The starting design is a nanobody directed at DNA primase from Clostridium botulinum, whose sequence here may represent a single domain.

Target: MLKVSFNYTDRFNQLCTMEHTYDKKVLESRNDIELLTEEFIMFLRSTGFKDEDIQKYVLKIINDKLK

Starting design: EVQLVESGGGQVETGGSLRLSCQASGSIFSIFLVAWFRQRPGKEREFVATIIIRVDFPTYGSSVKGRFTISRDNAKSTVYLQMNSLKPEDTAVYYCYALQGNTESWGQGTQVTVSS

Co-folded model of the target and the binder:
């Protein structure tokens, strides 16, 4: 079992949290980096960031992996 | 291990549109990301667009942003590249790519030709 939790308190003292738990079957079909990447993107979306803004910072990492 | 089949290439005039398809064997939901690359005549292969499948998160190369849209259809195990406002410099062989765990898969490519 894997548990992923994110906590973010913004400049206006608003707390944003996200938690997911994964069973063994999911873990057997995914590596941890894939899962954490997906969870981080979902977390940034949940705090109100637009995909357009997230893309500016995630693009380099994805492009380097695709080379 | 994943088999990828591209389709939808062809010839179109400048300003036209095409939609490329990349059909994956099995469930696309097991794939981390799918990407499109292209190789223009006399050039090295270059990044076009990617989508992280499970979270529906696209990214684009600067030369195509605003004109191309990558999307998925889980029921058909297919990723699409909608190409609008095509230019002669978009003429290339377009390749589908998939990353699943540590395994990379490439399609055989589909030709796109944009005439002036």
């Amino acid at each position: 079992m894997l548990k992923v939790s994110f906590n973010y308190t913004d400049r206006f003292n608003q707390l944003c949290t996200m938690e997911h738990t994964y069973d063994k079957k999911v873990l057997e079909s995914r590596n941890d980096i894939e899962l954490l990447t997906e969870e981080f993107i979902m977390f940034l979306r949940s705090t109100g960031f637009k995909d357009e803004d997230i893309q500016k910072y995630v693009l380099k990492i994805i492009n380097d992996k695709l080379k | 291990e994943v088999q990828l089949v591209e389709s939808g290439g062809g010839q179109v005039e400048t300003g036209g549109s095409l939609r490329l398809s990349c059909q994956a064997s099995g469930s696309i939901f097991s794939i981390f990301l799918v990407a499109w690359f292209r190789q223009r005549p006399g050039k090295e292969r270059e990044f076009v667009a990617t989508i992280i499948i499970r979270v529906d998160f696209p990214t684009y190369g600067s030369s195509v942003k605003g004109r191309f849209t990558i999307s998925r259809d889980n029921a058909k195990s297919t990723v699409y590249l909608q190409m609008n406002s095509l230019k002669p410099e978009d003429t290339a062989v377009y390749y589908c790519y998939a990353l699943q765990g540590n395994t990379e898969s490439w399609g055989q490519g589909t030709q796109v030709t944009v005439s002036s």

Numbering runs sequentially along each chain rather than by an antibody scheme. All structures and binding outcomes are computed, not measured.

The nanobody lies against a largely helical surface, mainly through CDR2. Its R54 forms salt bridges with target E34 and E38, V55 rests against target E38, I41 and M42, and F57 sits among target I41, R45, D51, I54, Q55 and V58. In CDR1, F32 covers target E34, T37 and E38, while the backbone of G101 in CDR3 hydrogen-bonds to target E34. Framework residues F37 and F47 meet target L66.

## Candidate 1: F32N/V55M

With F32N/V55M, predicted binding comes out weaker than for the starting design. No reliable pose emerges. Asparagine removes the CDR1 ring covering target E34, T37 and E38, while methionine lengthens the CDR2 side chain beside target I41 and M42. Either could disturb the fit.

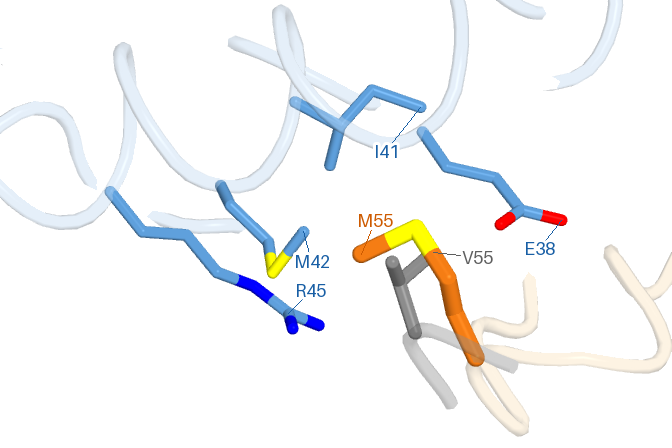
V55M near target E38, I41, M42 and R45, with the old side chain gray, the new one orange and target residues blue. Here and below, any dashes link polar atoms that lie close in one sampled model; the text goes by what most predictions agree on, which may be fewer bonds.

## Candidate 2: T59Y

Our calculations indicate that T59Y is roughly neutral toward complex formation. This CDR2 position touches target L59 with either side chain, so the ring finds no new partner here. Binder R54 meanwhile trades target R30 and E34 for Y22 and E39. The swap is not kept.

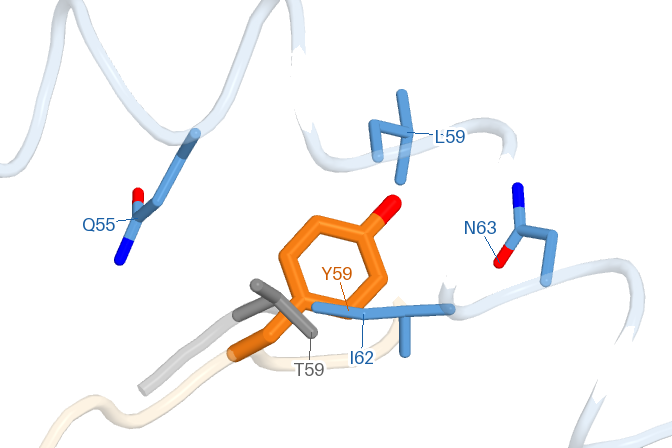
T59Y with target Q55, L59, I62 and N63.

## Candidate 3: F32T

The F32T mutant is predicted to be affinity-reducing, and its placement is uncertain. Threonine probably cannot cover target E34, T37 and E38 as phenylalanine does. Together with the F32N-containing candidate, this suggests that a small polar residue is a poor substitute for the ring.

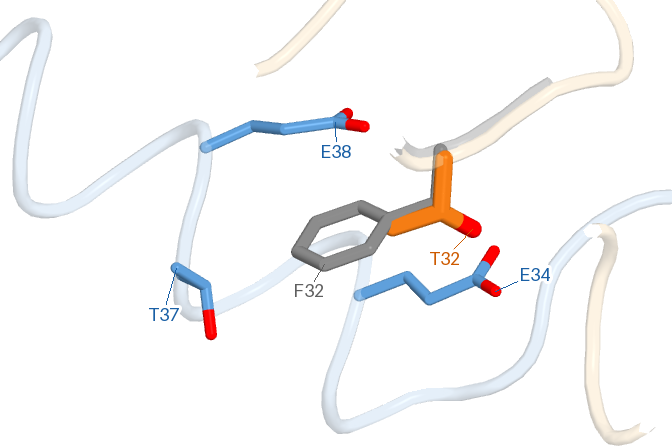
F32T, laid onto the earlier design's pose, with target E34, T37 and E38.

## Candidate 4: F57M/G101N

With F57M/G101N, predicted binding comes out stronger than for the starting design, making this the best design so far. In CDR2, flexible M57 retains target I41, D51, I54 and Q55, exchanging R45 and V58 for L59. In CDR3, N101 keeps the backbone bond to target E34, while its side chain reaches target S29 and hydrogen-bonds to the backbone of N31. Binder R54 also turns toward target Y22. Either swap, or both, may supply the gain.

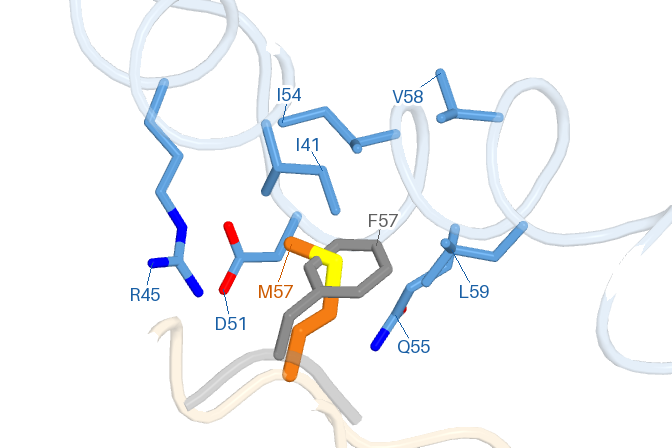
F57M with target I41, R45, D51, I54, Q55, V58 and L59.

## Candidate 5: L33I/R54H/N102Y

Our calculations indicate that L33I/R54H/N102Y leaves complex formation about as favorable as before, and it is set aside. H54 still touches target E38 but lacks arginine's salt bridges to E38 and E39 and its bond to Y22. In CDR3, Y102 trades a backbone bond to target E34 for contact with target N31 and I33. The binder's I33, in CDR1, remains peripheral. Gains and losses may cancel.

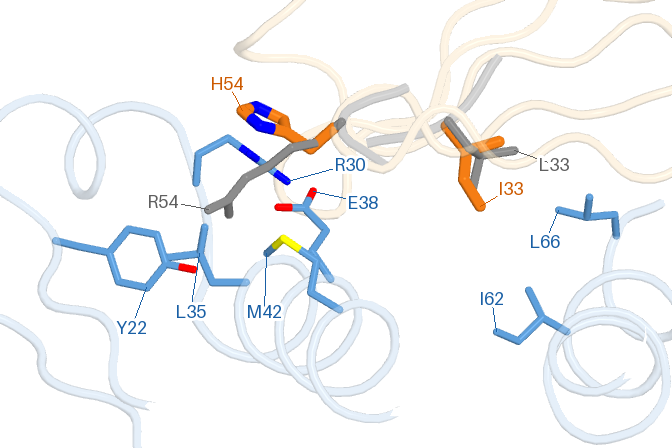
R54H and L33I with target Y22, R30, L35, E38, M42, I62 and L66.

## Candidate 6: L33R/L99R

The L33R/L99R mutant is predicted to be strongly affinity-reducing, with no dependable pose. The original leucines, in CDR1 and CDR3, only graze target L66 and E34, respectively. Such slight contacts do not explain the drop, although long, charged arginines may be hard to accommodate there.

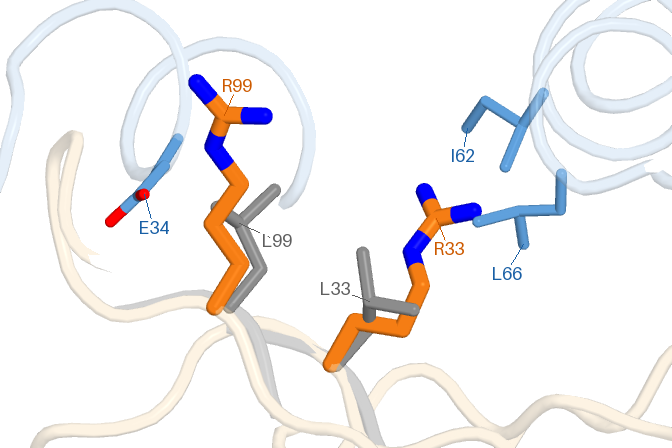
L33R and L99R, laid onto the earlier design's pose, with target E34, I62 and L66.

## Candidate 7: P58K/L99N

With P58K/L99N, predicted binding is about equal to that of the best design so far, which stays unchanged. CDR2 position 58 bonds to target Q55 through its backbone, which lysine does as well as proline. N99, like leucine, only skims target E34. Neither side chain seems to contribute much.

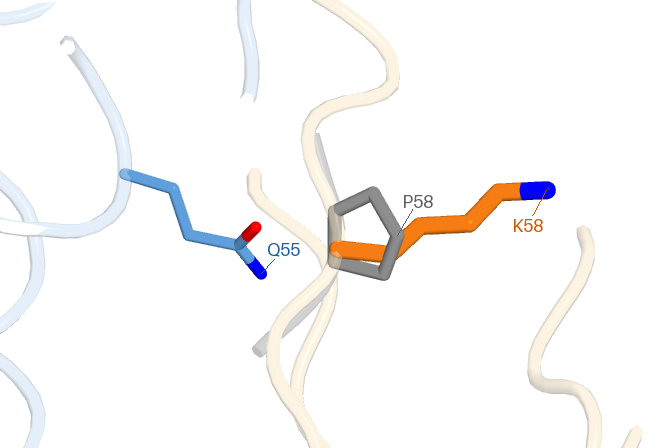
P58K with target Q55.

## Candidate 8: R54N

Our calculations indicate that R54N has little net effect on complex formation, and it is not adopted. Asparagine hydrogen-bonds to target E38 in place of arginine's salt bridges and Y22 contact. It also avoids the like charge of target R30, and binder T59 gains a bond to target N63. A neutral polar residue evidently suffices in this background.

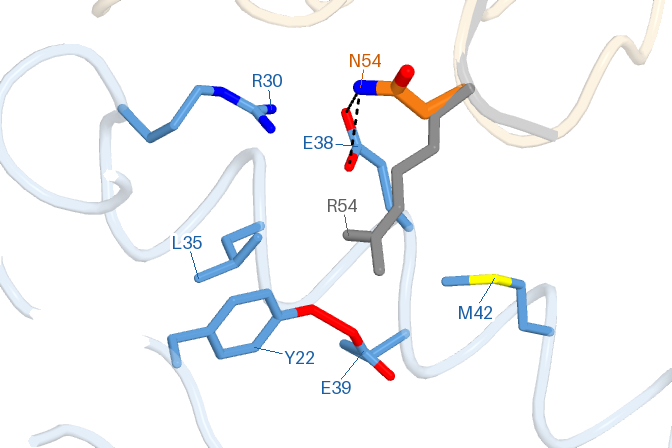
R54N with target Y22, R30, L35, E38, E39 and M42.

## Candidate 9: R54K/D56P

The R54K/D56P mutant is classed as affinity-neutral in the prediction, so R54 and D56 stay. Lysine touches target E38 but, despite its charge, reproduces none of arginine's salt bridges. In CDR2, P56 makes a backbone bond to target R45, which aspartate only brushes, while binder V55 loses target E38. These changes may offset one another.

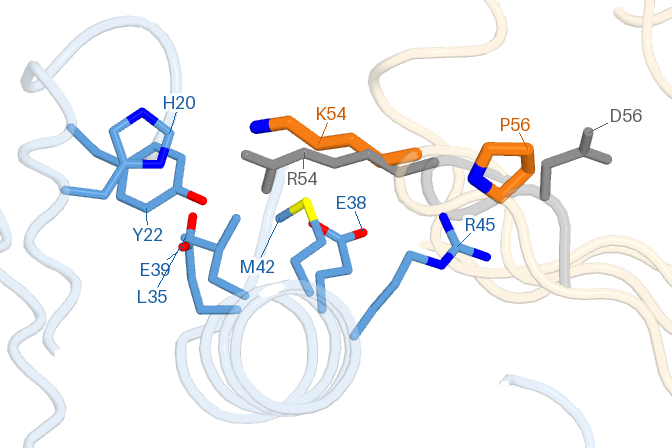
R54K and D56P with target H20, Y22, L35, E38, E39, M42 and R45.

## Candidate 10: M57K

With M57K, predicted binding comes out weaker than for the best design so far, and the pose is unresolved. Methionine lies among target I41, I54 and L59, with D51 and Q55 alongside. Lysine is similarly long, but placing its charge against these hydrophobic residues probably costs more than the nearby aspartate can repay.

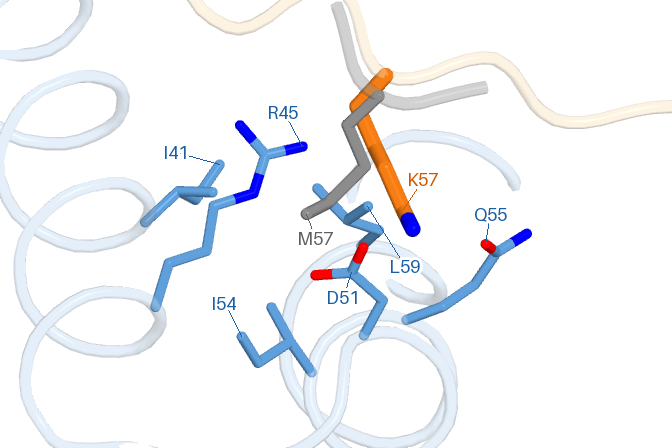
M57K with target I41, R45, D51, I54, Q55 and L59.

## Candidate 11: V34M/M57F/N101G

Our calculations indicate that V34M/M57F/N101G disfavors complex formation. The pose shifts, F57 lacks methionine's contact with target L59, and G101 cannot reach target S29 or N31. CDR1 position 34 makes no consistent contact either way. Undoing candidate 4 thus supports the M57/N101 pair without separating its members, although V34M could also act indirectly.

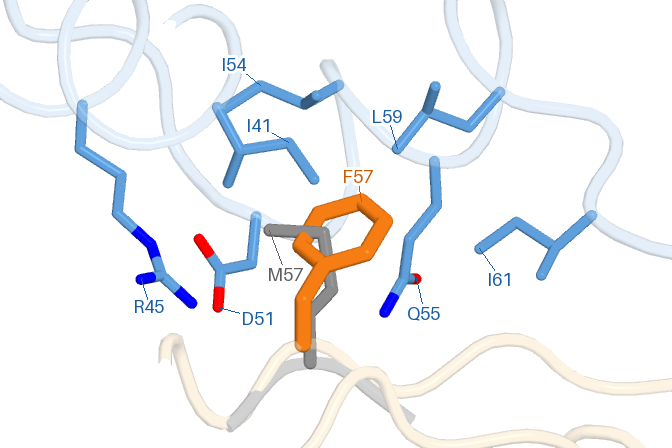
M57F with target I41, R45, D51, I54, Q55, L59 and I61.

## Candidate 12: F29Y/R54K

The F29Y/R54K mutant is predicted to be affinity-neutral and is not retained. Either ring at CDR1 position 29 sits at the fringe of target R30. K54 lies along target E38 and M42 without salt bridges, again suggesting that arginine's network is replaceable in this background.

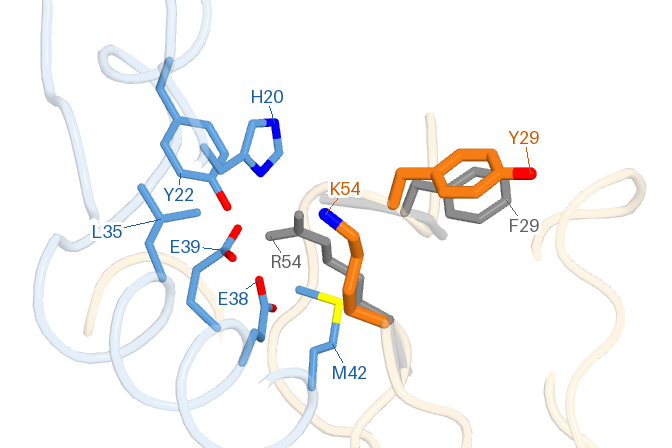
R54K and F29Y with target H20, Y22, L35, E38, E39 and M42.

## Candidate 13: I52Y

With I52Y, predicted binding comes out far stronger, and this becomes the best design so far. Isoleucine at this CDR2 position reaches only target L59. Tyrosine spans target L59 and I62 and hydrogen-bonds to N63, plausibly matching a hydrophobic patch with a polar edge. Binder F32 and F47 also gain target I62 and K67, respectively, although V55 and M57 give up some packing. The improvement traces to this single swap.

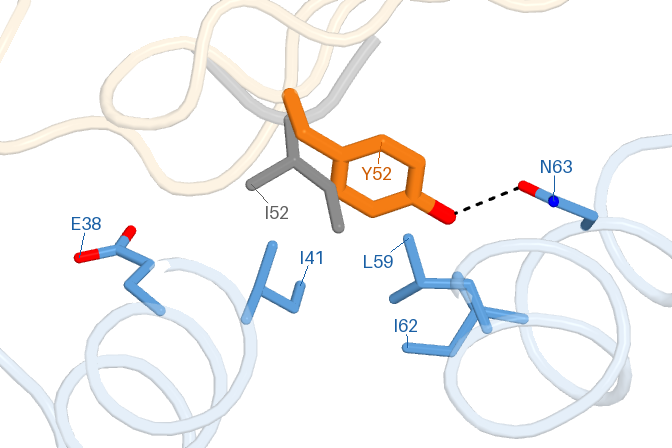
I52Y with target E38, I41, L59, I62 and N63.

## Candidate 14: L33W/R54Y

Our calculations indicate that L33W/R54Y strongly disfavors complex formation, leaving no trustworthy pose. Tryptophan may crowd the space near target I62 and L66, which leucine only brushes. Tyrosine removes the charge facing target E38 and E39 and adds a rigid ring. The responsibility cannot be assigned to either alone.

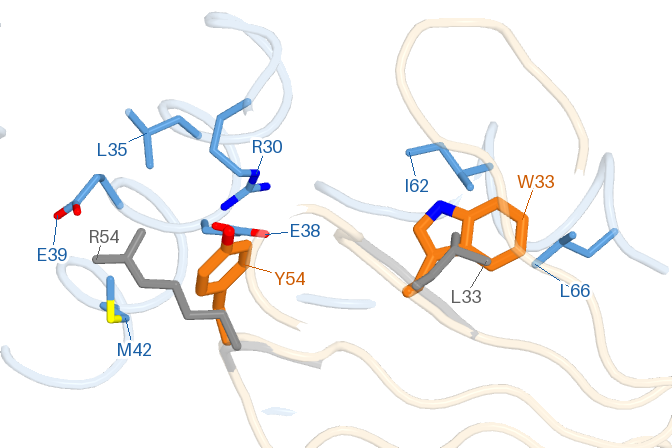
R54Y and L33W, laid onto the earlier design's pose, with target R30, L35, E38, E39, M42, I62 and L66.

## Candidate 15: R54L

The R54L mutant is predicted to be strongly affinity-reducing. Leucine lies against target E38 and M42 and bonds to E38 through its backbone, but the salt bridges and Y22 bond disappear. Binder S30 and Q100 also lose their bonds to target S29. Since histidine, asparagine and lysine are tolerated earlier, this acidic site may need polarity more than charge. Those candidates lack Y52, however, so arginine itself may now matter more.

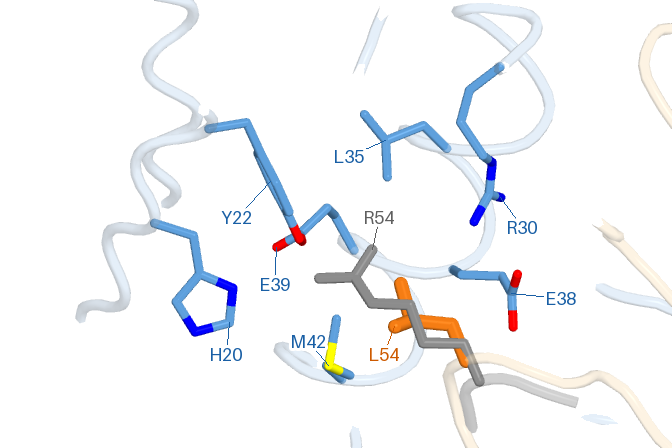
R54L with target H20, Y22, R30, L35, E38, E39 and M42.

## Candidate 16: F29L/S30G/Y52T

With F29L/S30G/Y52T, predicted binding comes out far weaker than for the best design so far. T52 keeps target L59 but falls short of I62 and N63. In CDR1, G30 loses serine's bonds to target S29 and R30, while L29 stays marginal. Given candidate 13, losing tyrosine is a likely cause, though the CDR1 swaps may contribute.

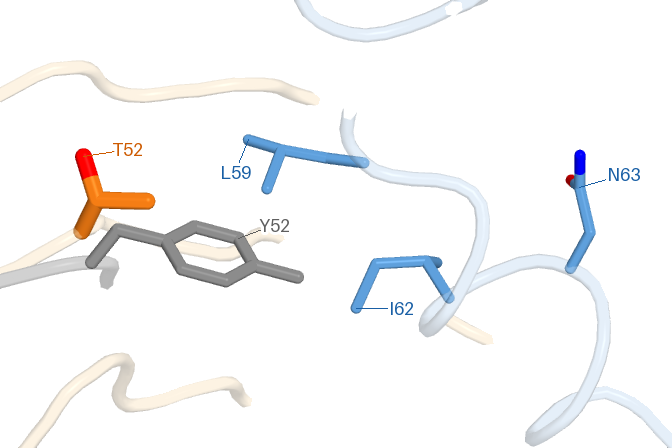
Y52T with target L59, I62 and N63.

## Candidate 17: S30D/Y52K

Our calculations indicate that S30D/Y52K strongly disfavors complex formation, and no convincing pose is found. Lysine would bring a charge to hydrophobic target L59 and I62 in place of the ring. Aspartate replaces the serine bonded to target S29. The result fits a preference for Y52 but does not isolate it.

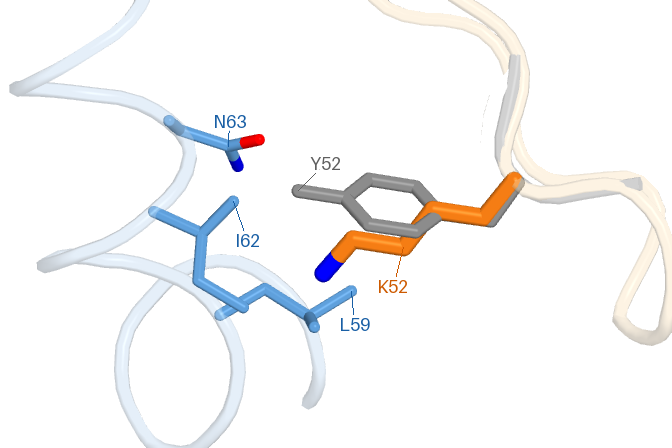
Y52K, laid onto the earlier design's pose, with target L59, I62 and N63.

## Candidate 18: L33F/T59Y/Y97H

The L33F/T59Y/Y97H mutant is predicted to be affinity-enhancing and is carried forward. F33 settles against target L66, which leucine only grazes. Y59 replaces threonine's hydrogen bond to target Q55 with broad contact along Q55, L59, K60 and N63. In CDR3, H97 loses tyrosine's faint contact with target L66. T59Y alone is neutral in candidate 2, so the gain may reflect its new surroundings, including Y52, or the accompanying swaps.

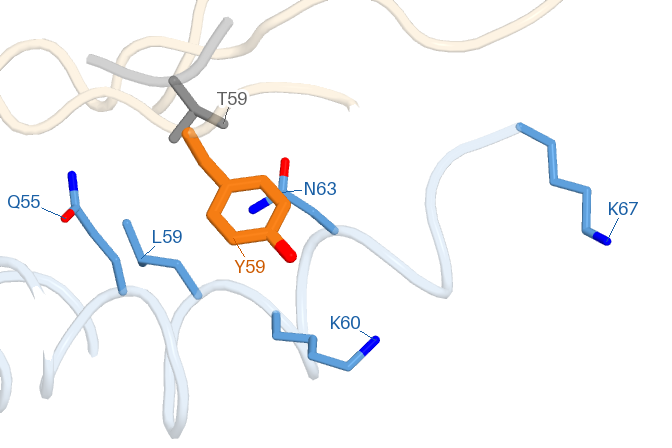
T59Y with target Q55, L59, K60, N63 and K67.

## The final design

Candidate 18 is the best overall, carrying L33F/I52Y/F57M/T59Y/Y97H/G101N. Its interface is modelled with confidence, and its predicted binding is far stronger than that of the starting design.

Final design: EVQLVESGGGQVETGGSLRLSCQASGSIFSIFFVAWFRQRPGKEREFVATIYIRVDMPYYGSSVKGRFTISRDNAKSTVYLQMNSLKPEDTAVYYCHALQNNTESWGQGTQVTVSS

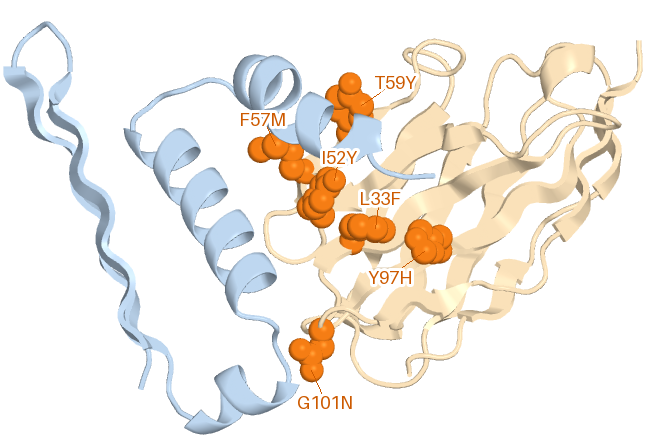
The whole final complex, with the target pale blue, the binder pale orange and side chains that differ from the start as orange spheres.

## What the target wants

The predictions favor aromatic coverage of the target helix bearing L59, I62, N63 and L66. The clearest case is binder Y52, with its ring on hydrophobic residues and a hydrogen bond to target N63. Binder F33 and Y59 extend this coverage, though they are supported only as part of a group, and framework F37 and F47 also meet target L66.

Elsewhere, the predictions favor a ring at binder position 32 over target E34, T37 and E38, and uncharged, hydrophobic V55 and M57 around target I41. Binder position 54 suits a polar residue facing target E38 and E39, with arginine the best supported alongside Y52. N101, adopted together with M57, offers an amide to the backbone of the target loop at N31.

On the binder, they argue against threonine at 32, leucine at 54 and lysine at 57. Threonine or lysine at 52, and arginine or tryptophan at 33, also appear unfavorable, although each is tested only alongside other swaps.